The target was a response regulatory domain-containing protein from Nitrospirota, and the binder was a nanobody.

Target sequence: MKKIKVLIVEEYEGIIQVFRRLLRTAPEIEIVWEARTSMEALMALEALRPDVILFNSPASWRQAMKTWKELKIQAPGTALLVLTGPENPIQVRQAKTLAVTFLAQEEMVRTLVPTIRNLIESSSMEKCSP
Starting nanobody sequence: EVQLVESGGGLVQPGGSLRLSCAASGRTFGIKVMGWFRQAPGKGRELVASINAGDGRTYYPDSVEGRFTISRDNAKRMVYLQMNSLRAEDTAVYYCAAFAEYRGRLPETYWGQGTQVTVSS

A model of the two together, with the target as the first chain:
């Protein structure tokens, strides 16, 4: 079985440990790296080639959008799952142009693994065709 | 453990060139990717170049593509950043970084102390 490679971006060790515990329940998921900053994640993308980036980083919306754009440029086939959501309709529209998936933090325990599975199923079935 | 030391920064005129060097020491065997980041005053760090230690693939963001070139010398454990056609907006502290992976451990990132590049008339 091919493993789903997940790159975590999270500053706090306690929250990283929660992610580890939740993802460990799914044997097809492998955490390939736990980056503390978006810069560390960007540097490692070519070496790790993750299927999913789980992003939880405190940043302004403008800075986050810049990071997400760069991630999509470097790794266009990598799904981006973000725990921090848009706060207004303009931000919702902006996020949709980058195909970012948001996950509410209060739903994380129940939905993290199913959301990752859904992202990979959608990505593998959705191919760029003429 | 990996230690990175940058050199080659300085003051240069617009349109000029500089070559930055990064010496890697310690347990360099585990390095998978090396790269250069920069941080301008009041801004976050941004990636400007990376090179894969295995196959030599490089990456550049649009802001520097065609002007900057990353290269390495494995025998000397050196990584270089050739910066041509420099502009005022390239003024920043430039950091060398290494992404390393060792058996039985999660990957780690190492940073140098930084070297100042100032592009000014």
């Amino acid at each position: 079985m091919k493993k789903i490679k997940v790159l975590i971006v999270e500053e706090y060790e306690g929250i990283i440990q929660v992610f580890r515990r939740l993802l460990r329940t799914a044997p097809e998921i492998e955490i390939v790296w736990e980056a503390r900053t978006s810069m560390e994640a960007l540097m490692a993308l070519e070496a790790l080639r993750p299927d999913v980036i789980l992003f939880n980083s405190p940043a302004s919306w403008r800075q986050a959008m810049k990071t997400w754009k760069e991630l999509k440029i470097q790794a266009p086939g990598t799904a981006l799952l973000v725990l921090t959501g848009p706060e207004n309709p303009i931000q919702v529209r902006q996020a949709k142009t980058l195909a970012v998936t948001f996950l509410a933090q209060e739903e994380m325990v129940r939905t993290l693994v199913p959301t990752i599975r859904n992202l990979i199923e959608s990505s593998s079935m959705e191919k760029c065709s003429p | 453990e990996v230690q990175l030391v940058e050199s080659g920064g300085g003051l240069v005129q617009p349109g000029g060139s500089l070559r930055l060097s990064c010496a890697a020491s310690g347990r360099t065997f585990g390095i998978k990717v090396m790269g250069w980041f920069r941080q301008a005053p009041g801004k976050g760090r941004e990636l400007v170049a990376s090179i894969n230690a295995g196959d030599g693939r490089t990456y550049y963001p649009d802001s520097v593509e065609g002007r900057f070139t990353i290269s390495r010398d494995n025998a000397k454990r050196m990584v270089y950043l050739q910066m041509n056609s420099l502009r005022a907006e390239d003024t920043a502290v430039y950091y060398c970084a290494a992404f390393a992976e060792y058996r039985g451990r999660l990957p780690e990132t190492y940073w140098g102390q930084g070297t100042q590049v100032t592009v000014s008339s």

Everything below, structures and outcomes alike, was computed from how a model scored the interface, and nothing was measured. Residues are numbered sequentially along each chain, not by an antibody scheme.

The variant under test carried Y59N, a substitution in CDR2 of the binder. With Y59N in place, the binder was predicted to underperform the incumbent, which at this point was the starting nanobody. The model had not settled on a trustworthy placement for either version, so there were no contacts at position 59 to compare. The substitution replaced a large aromatic side chain with a small polar one, and the loss of that ring may have cost packing surface. The starting nanobody stayed as the incumbent.

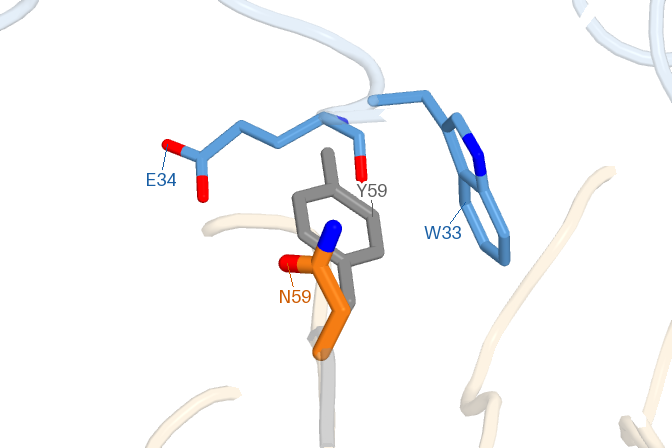
Close-up of Y59N, with the old side chain in gray, the new one in orange and target residues W33 and E34 in blue; the old binder is laid onto the new pose. Only one of the repeated predictions is pictured each time, with dashes for its possible hydrogen bonds; the discussion ignores those that don't recur across predictions.

The next variant carried N52E, also in CDR2. N52E was predicted to be unfavorable for binding. Again neither the old nor the new binder had a placement firm enough to say what residue 52 touched. What can be said is chemical: asparagine is polar and uncharged, while glutamate is similar in character but carries a negative charge. That added charge is a plausible reason for the weaker prediction, though no contact was available to support it. The incumbent was unchanged.

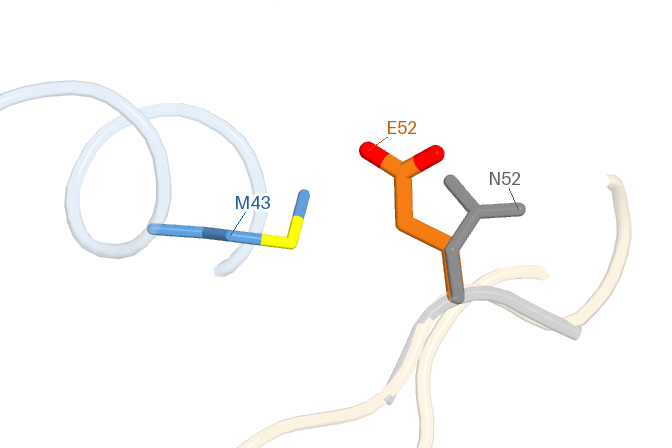
Close-up of N52E, with target residue M43 drawn and the old binder laid onto the new pose.

The substitution V33W, in CDR1, came next. The V33W variant was expected to show weaker binding than the incumbent. Valine is a compact hydrophobic residue and tryptophan a very large one, so crowding is a reasonable suspicion. With no reliable pose before or after the change, it remained only a suspicion. V33 was kept, and the starting nanobody was still the design to beat.

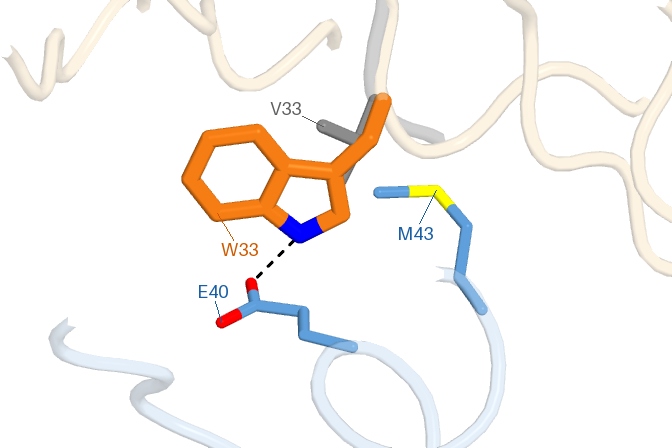
Close-up of V33W, with target residues E40 and M43 drawn and the old binder laid onto the new pose.

The following variant carried D55S, in CDR2. With D55S installed, the binder was predicted to prove far superior. The starting design had offered no dependable pose, but the new one did, and in it S55 sat near the target's E46, making only slight contact. Removing an aspartate took a negative charge away from the neighborhood of an acidic target residue, so relief of like-charge repulsion is a likely contributor. The touch itself was too light to account for a gain of this size. D55S was carried forward, and the design containing it became the incumbent.

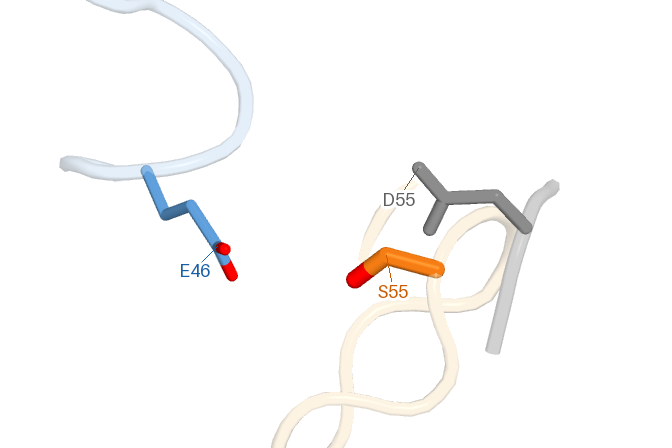
Close-up of D55S, with target residue E46 drawn.

Position 59 was revisited with Y59T. The prediction was that Y59T made the binder much looser than the incumbent. With D55S present, there was now a pose to read: Y59 of the binder lay against L42, E70 and Q74 of the target and hydrogen-bonded to E70. With threonine there, the confident placement disappeared. Threonine keeps some polarity but has no aromatic ring and far less surface, which probably left this edge of the interface poorly filled. Y59 was retained.

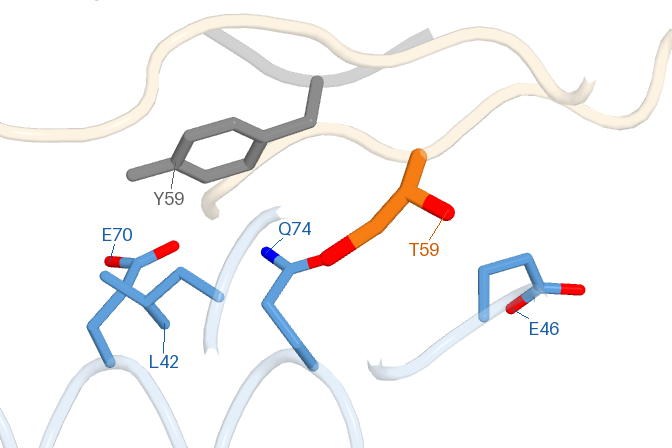
Close-up of Y59T, with target residues L42, E46, E70 and Q74 drawn.

The next substitution was L106I, in CDR3. With L106I in place, the binder appeared, by prediction, to underperform the incumbent by a wide margin. L106 had packed against the target's E34. I106 made only faint contact with W33 and E34, and two contacts elsewhere also went: R57 with E46, and Y59 with L42. Leucine and isoleucine are equally hydrophobic and nearly equal in size, so the difference presumably lay in where the side chain branches. The incumbent kept its leucine.

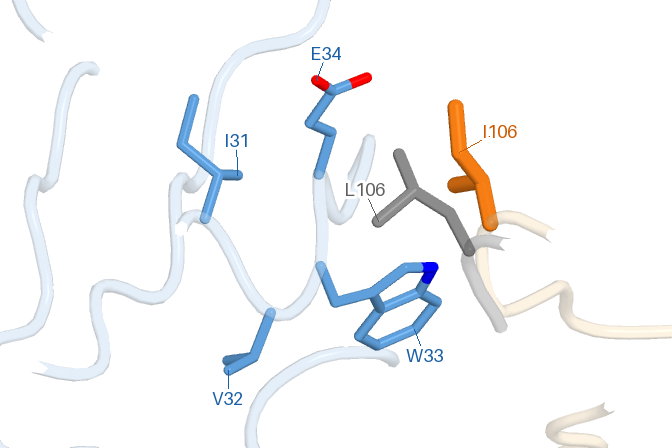
Close-up of L106I, with target residues I31, V32, W33 and E34 drawn.

N52R was then tried in CDR2. N52R was predicted to be strongly unfavorable for binding. On local contacts alone this looks surprising. N52 had hydrogen-bonded to the target's E46, whereas R52 both packed against E46 and formed a salt bridge with it. The pairing of opposite charges was therefore achieved, yet the packing of Y59 on L42 was lost. Arginine is much longer than asparagine, and accommodating it may have disturbed the neighboring contact, though this is a partial explanation at best. N52 stayed.

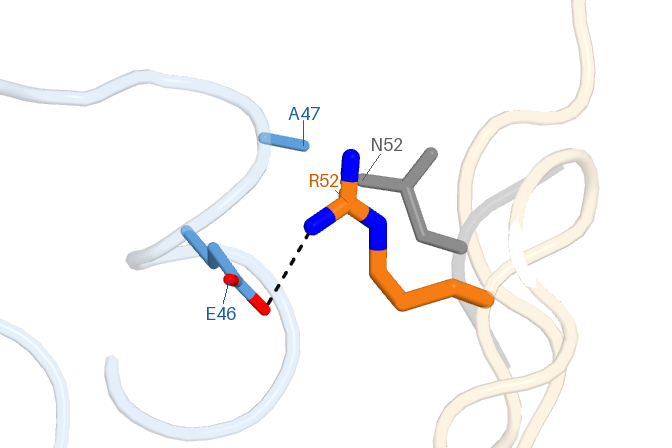
Close-up of N52R, with target residues E46 and A47 drawn.

The next variant carried L106W, in CDR3. The L106W variant was expected to show far weaker binding than the incumbent. Here the new side chain gained contacts: L106 had packed on E34 alone, while W106 packed on I31, V32, W33 and E34. F99 of the binder also came to rest on A47. Against that, N52 lost its hydrogen bond to E46. One lost hydrogen bond hardly explains so large a predicted decline, and the contacts leave it unresolved. The incumbent was not replaced.

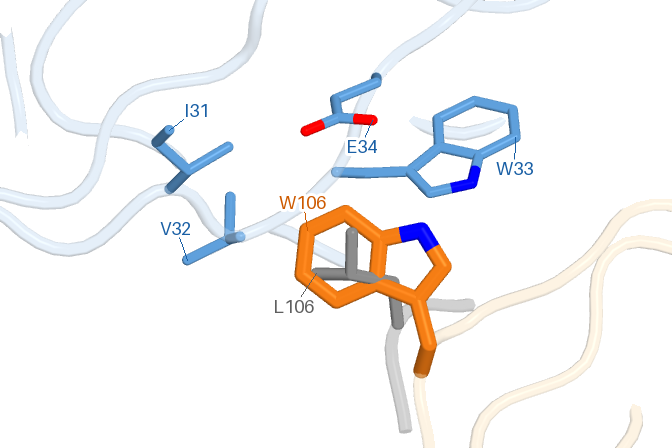
Close-up of L106W, with target residues I31, V32, W33 and E34 drawn.

L106Y followed at the same position. With L106Y installed, the binder was predicted to prove far inferior. Y106 kept the packing on E34 that leucine had provided and added a hydrogen bond to the same residue, so locally the contact seemed improved. The contacts give no reason for the result. It does show that a richer set of local interactions at one residue need not mean stronger predicted binding overall. L106 was kept.

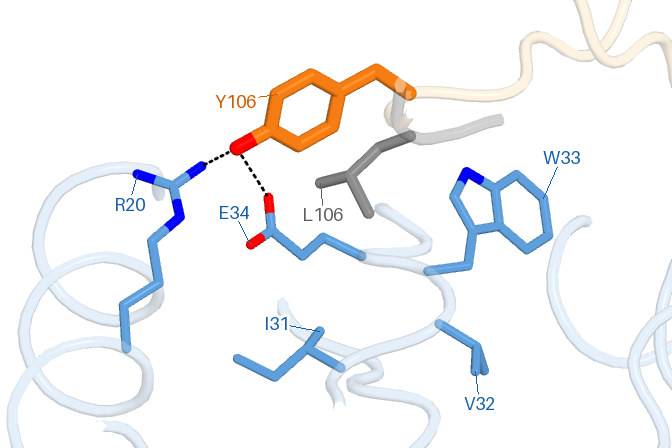
Close-up of L106Y, with target residues R20, I31, V32, W33 and E34 drawn.

The next variant carried Y59G, in CDR2. By prediction, Y59G made the binder far looser than the incumbent. Tyrosine had packed on L42, E70 and Q74 and hydrogen-bonded to E70; glycine held no lasting contact with the target. The likely reason is simple, since glycine has no side chain with which to replace either the packing or the hydrogen bond. The tyrosine remained in the incumbent.

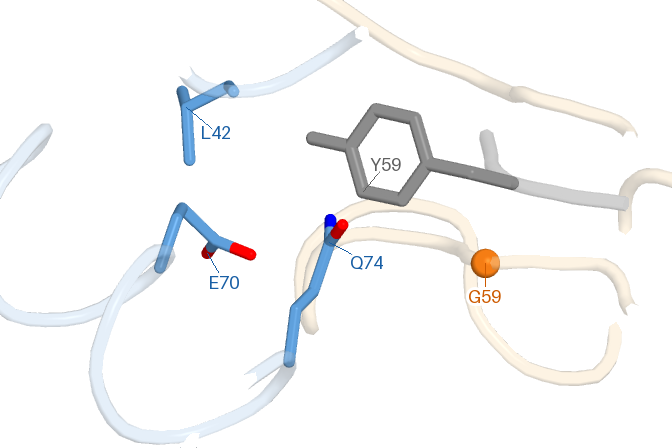
Close-up of Y59G, with target residues L42, E70 and Q74 drawn.

Two CDR3 substitutions were then made together, E108L and T109R. With both in place, the binder appeared, by prediction, to fall well short of the incumbent. E108 had only grazed W33 of the target, and T109 had made similarly light contact with W33, E40 and M43. After the change no dependable pose was left. The arginine brought a positive charge to a position that had been near acidic E40, but any attraction was evidently not enough to hold the complex in the model. Because the two were changed at once, the loss cannot be assigned to either. Both original residues were kept.

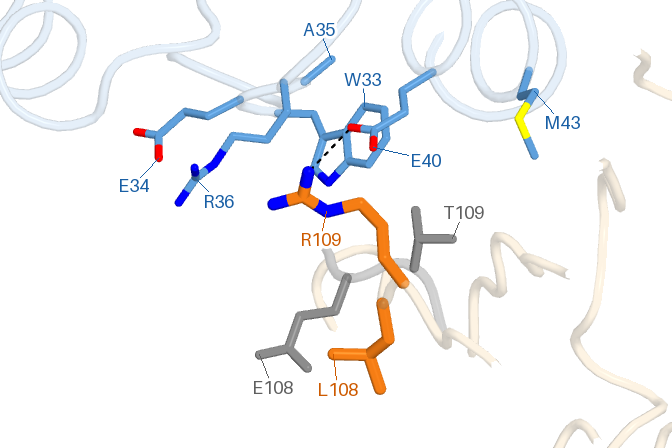
Close-up of E108L and T109R, with target residues W33, E34, A35, R36, E40 and M43 drawn.

The next variant combined Y59L in CDR2 with E101V in CDR3. The pair was predicted to be strongly unfavorable for binding. L59 still packed on the target, now against M39, L42 and M43, but the contacts with E70 and Q74 were gone, including the hydrogen bond to E70. Residue 101 touched L48 only lightly before and after. Elsewhere, K32 gained packing on A47, P61 gained packing on M39, and S55 gained a hydrogen bond to E46. F37 lost M39, L47 lost L42, and R57 lost E46. Leucine can supply hydrophobic surface but not tyrosine's polarity, which may be part of the deficit; the paired change prevents a firmer reading. Neither substitution was adopted.

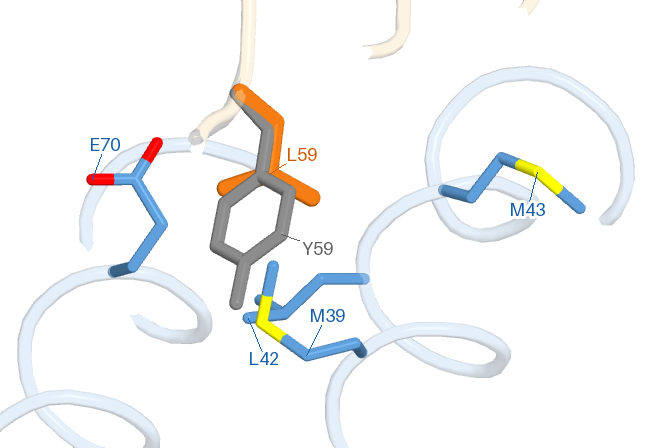
Close-up of Y59L, with target residues M39, L42, M43 and E70 drawn and the old binder laid onto the new pose.

M34W, in CDR1, was tested next. The M34W variant was expected to show binding about on par with the incumbent. M34 had made only marginal contact with the target's M43, and W34 did the same. A residue at the margin of the interface probably has little influence on it, even when its size changes considerably. With no predicted advantage, the substitution was not carried forward.

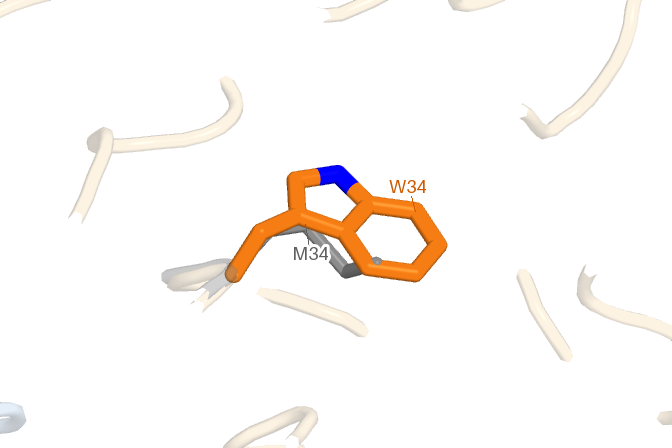
Close-up of M34W, with no target residue close enough to be drawn.

Position 33 in CDR1 came up again, this time as V33A. With V33A installed, the binder was predicted to prove superior, by a clear margin. V33 had packed on M43 of the target, and the smaller A33 still did. Around it, S55 gained a hydrogen bond to E46, F99 packed on A47 and T109 packed on E40, while N52 gave up its hydrogen bond to E46. A smaller side chain at 33 may have let the surrounding loops sit closer to the target. V33A joined D55S in the new incumbent.

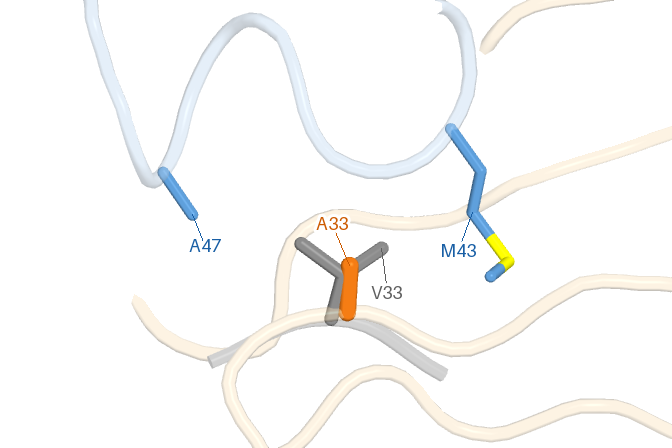
Close-up of V33A, with target residues M43 and A47 drawn.

The next variant carried G35L, in CDR1, and A97S, at the start of CDR3. Together, by prediction, they made the binder far looser than the incumbent. G35 had brushed against M43 and A97 had packed on it; with both substitutions present, no reliable pose survived. Leucine adds bulk where glycine had none, and serine adds polarity beside a hydrophobic methionine, so either could plausibly have done harm. The variant does not separate them. G35 and A97 were retained.

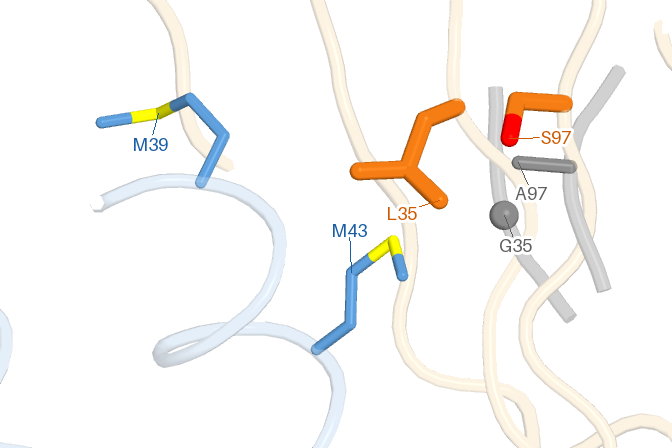
Close-up of G35L and A97S, with target residues M39 and M43 drawn.

A100V and R103P, both in CDR3, were introduced together. With the pair in place, the binder appeared, by prediction, to outbind the incumbent clearly. Neither residue had a lasting contact with the target before the change, and neither had one after it, so direct contacts do not explain the gain. Proline restricts the backbone, and a steadier loop is one possibility, but the credit cannot be divided between the two substitutions. Both were carried forward with D55S and V33A.

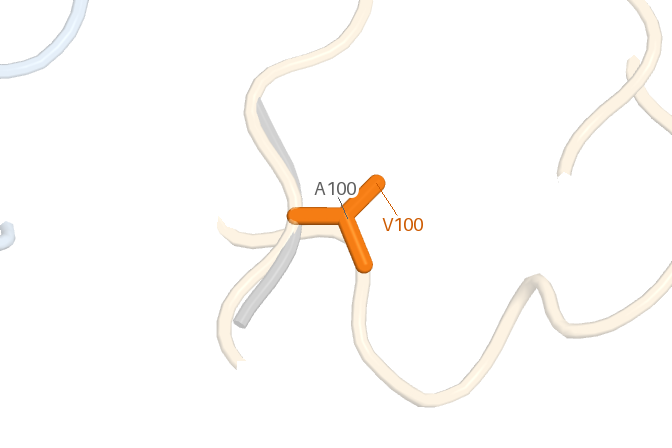
Close-up of A100V, with no target residue close enough to be drawn.

The next substitution was P107V, again in CDR3. P107V was predicted to be strongly unfavorable for binding. P107 had packed on W33 of the target, and its backbone had formed a hydrogen bond with the same residue. With valine there, the confident pose was lost. Valine is also hydrophobic, so the missing feature was more likely proline's rigid ring and its hold on the loop's shape. P107 was kept.

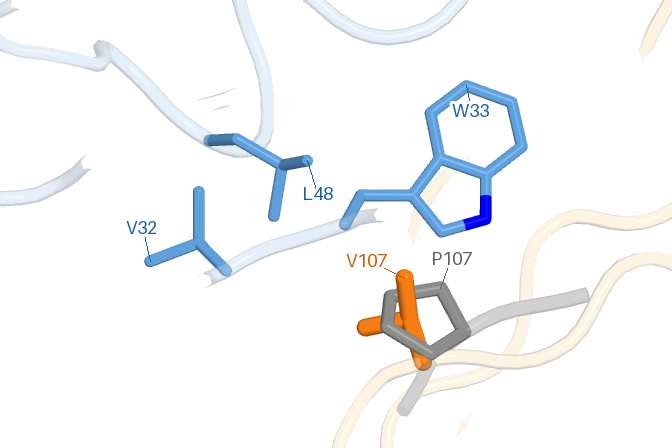
Close-up of P107V, with target residues V32, W33 and L48 drawn.

The overall best was therefore the incumbent carrying D55S, V33A, A100V and R103P, predicted to bind far better than the starting nanobody.

Final nanobody sequence: EVQLVESGGGLVQPGGSLRLSCAASGRTFGIKAMGWFRQAPGKGRELVASINAGSGRTYYPDSVEGRFTISRDNAKRMVYLQMNSLRAEDTAVYYCAAFVEYPGRLPETYWGQGTQVTVSS

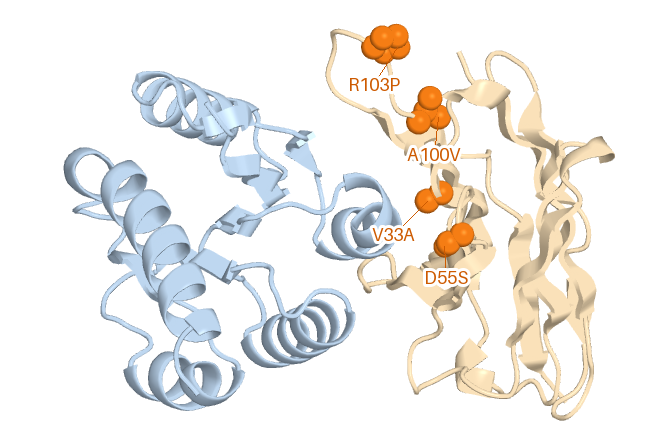
The whole final complex, with the target in pale blue, the binder in pale orange and the side chains that differ from the start shown as orange spheres.

In its modelled pose, the binder covered a hydrophobic patch on the target, made up of M39, L42, M43, A44, A47 and L48, with W33 beside it and the acidic residues E34, E40, E46 and E70 among the contacts. The predictions favor a binder that meets both features.

Against M43, they favor small residues: A33 did better than valine, and A97 and S50 also packed there. F37 and L47 supplied larger hydrophobic surface over M39 and M43, and F99 did so over W33, A44, A47 and L48, although none of these three was varied. At position 59, tyrosine was preferred to asparagine, threonine, glycine and leucine, the last tested only alongside E101V. An aromatic residue with some polarity seems to suit L42, E70 and Q74.

Near E46, the predictions favor small, uncharged polar residues. S55 was strongly preferred to aspartate and ended with a hydrogen bond to E46, while N52 was preferred to both glutamate and arginine. The arginine result is a caution, since a salt bridge gained there did not rescue the binder. In CDR3, leucine at 106 and proline at 107 are best left alone. Isoleucine, tryptophan and tyrosine all lost at 106, the latter two despite added contacts. T109 is worth keeping for its hydrogen bond to E40, though its replacement was tested only together with that of E108.

What to avoid, on these predictions, is negative charge facing E46, bulk at position 33, and any exchange justified only by a new local contact. The benefit of A100V with R103P suggests that residues away from the interface can matter too, for reasons the contacts do not reveal.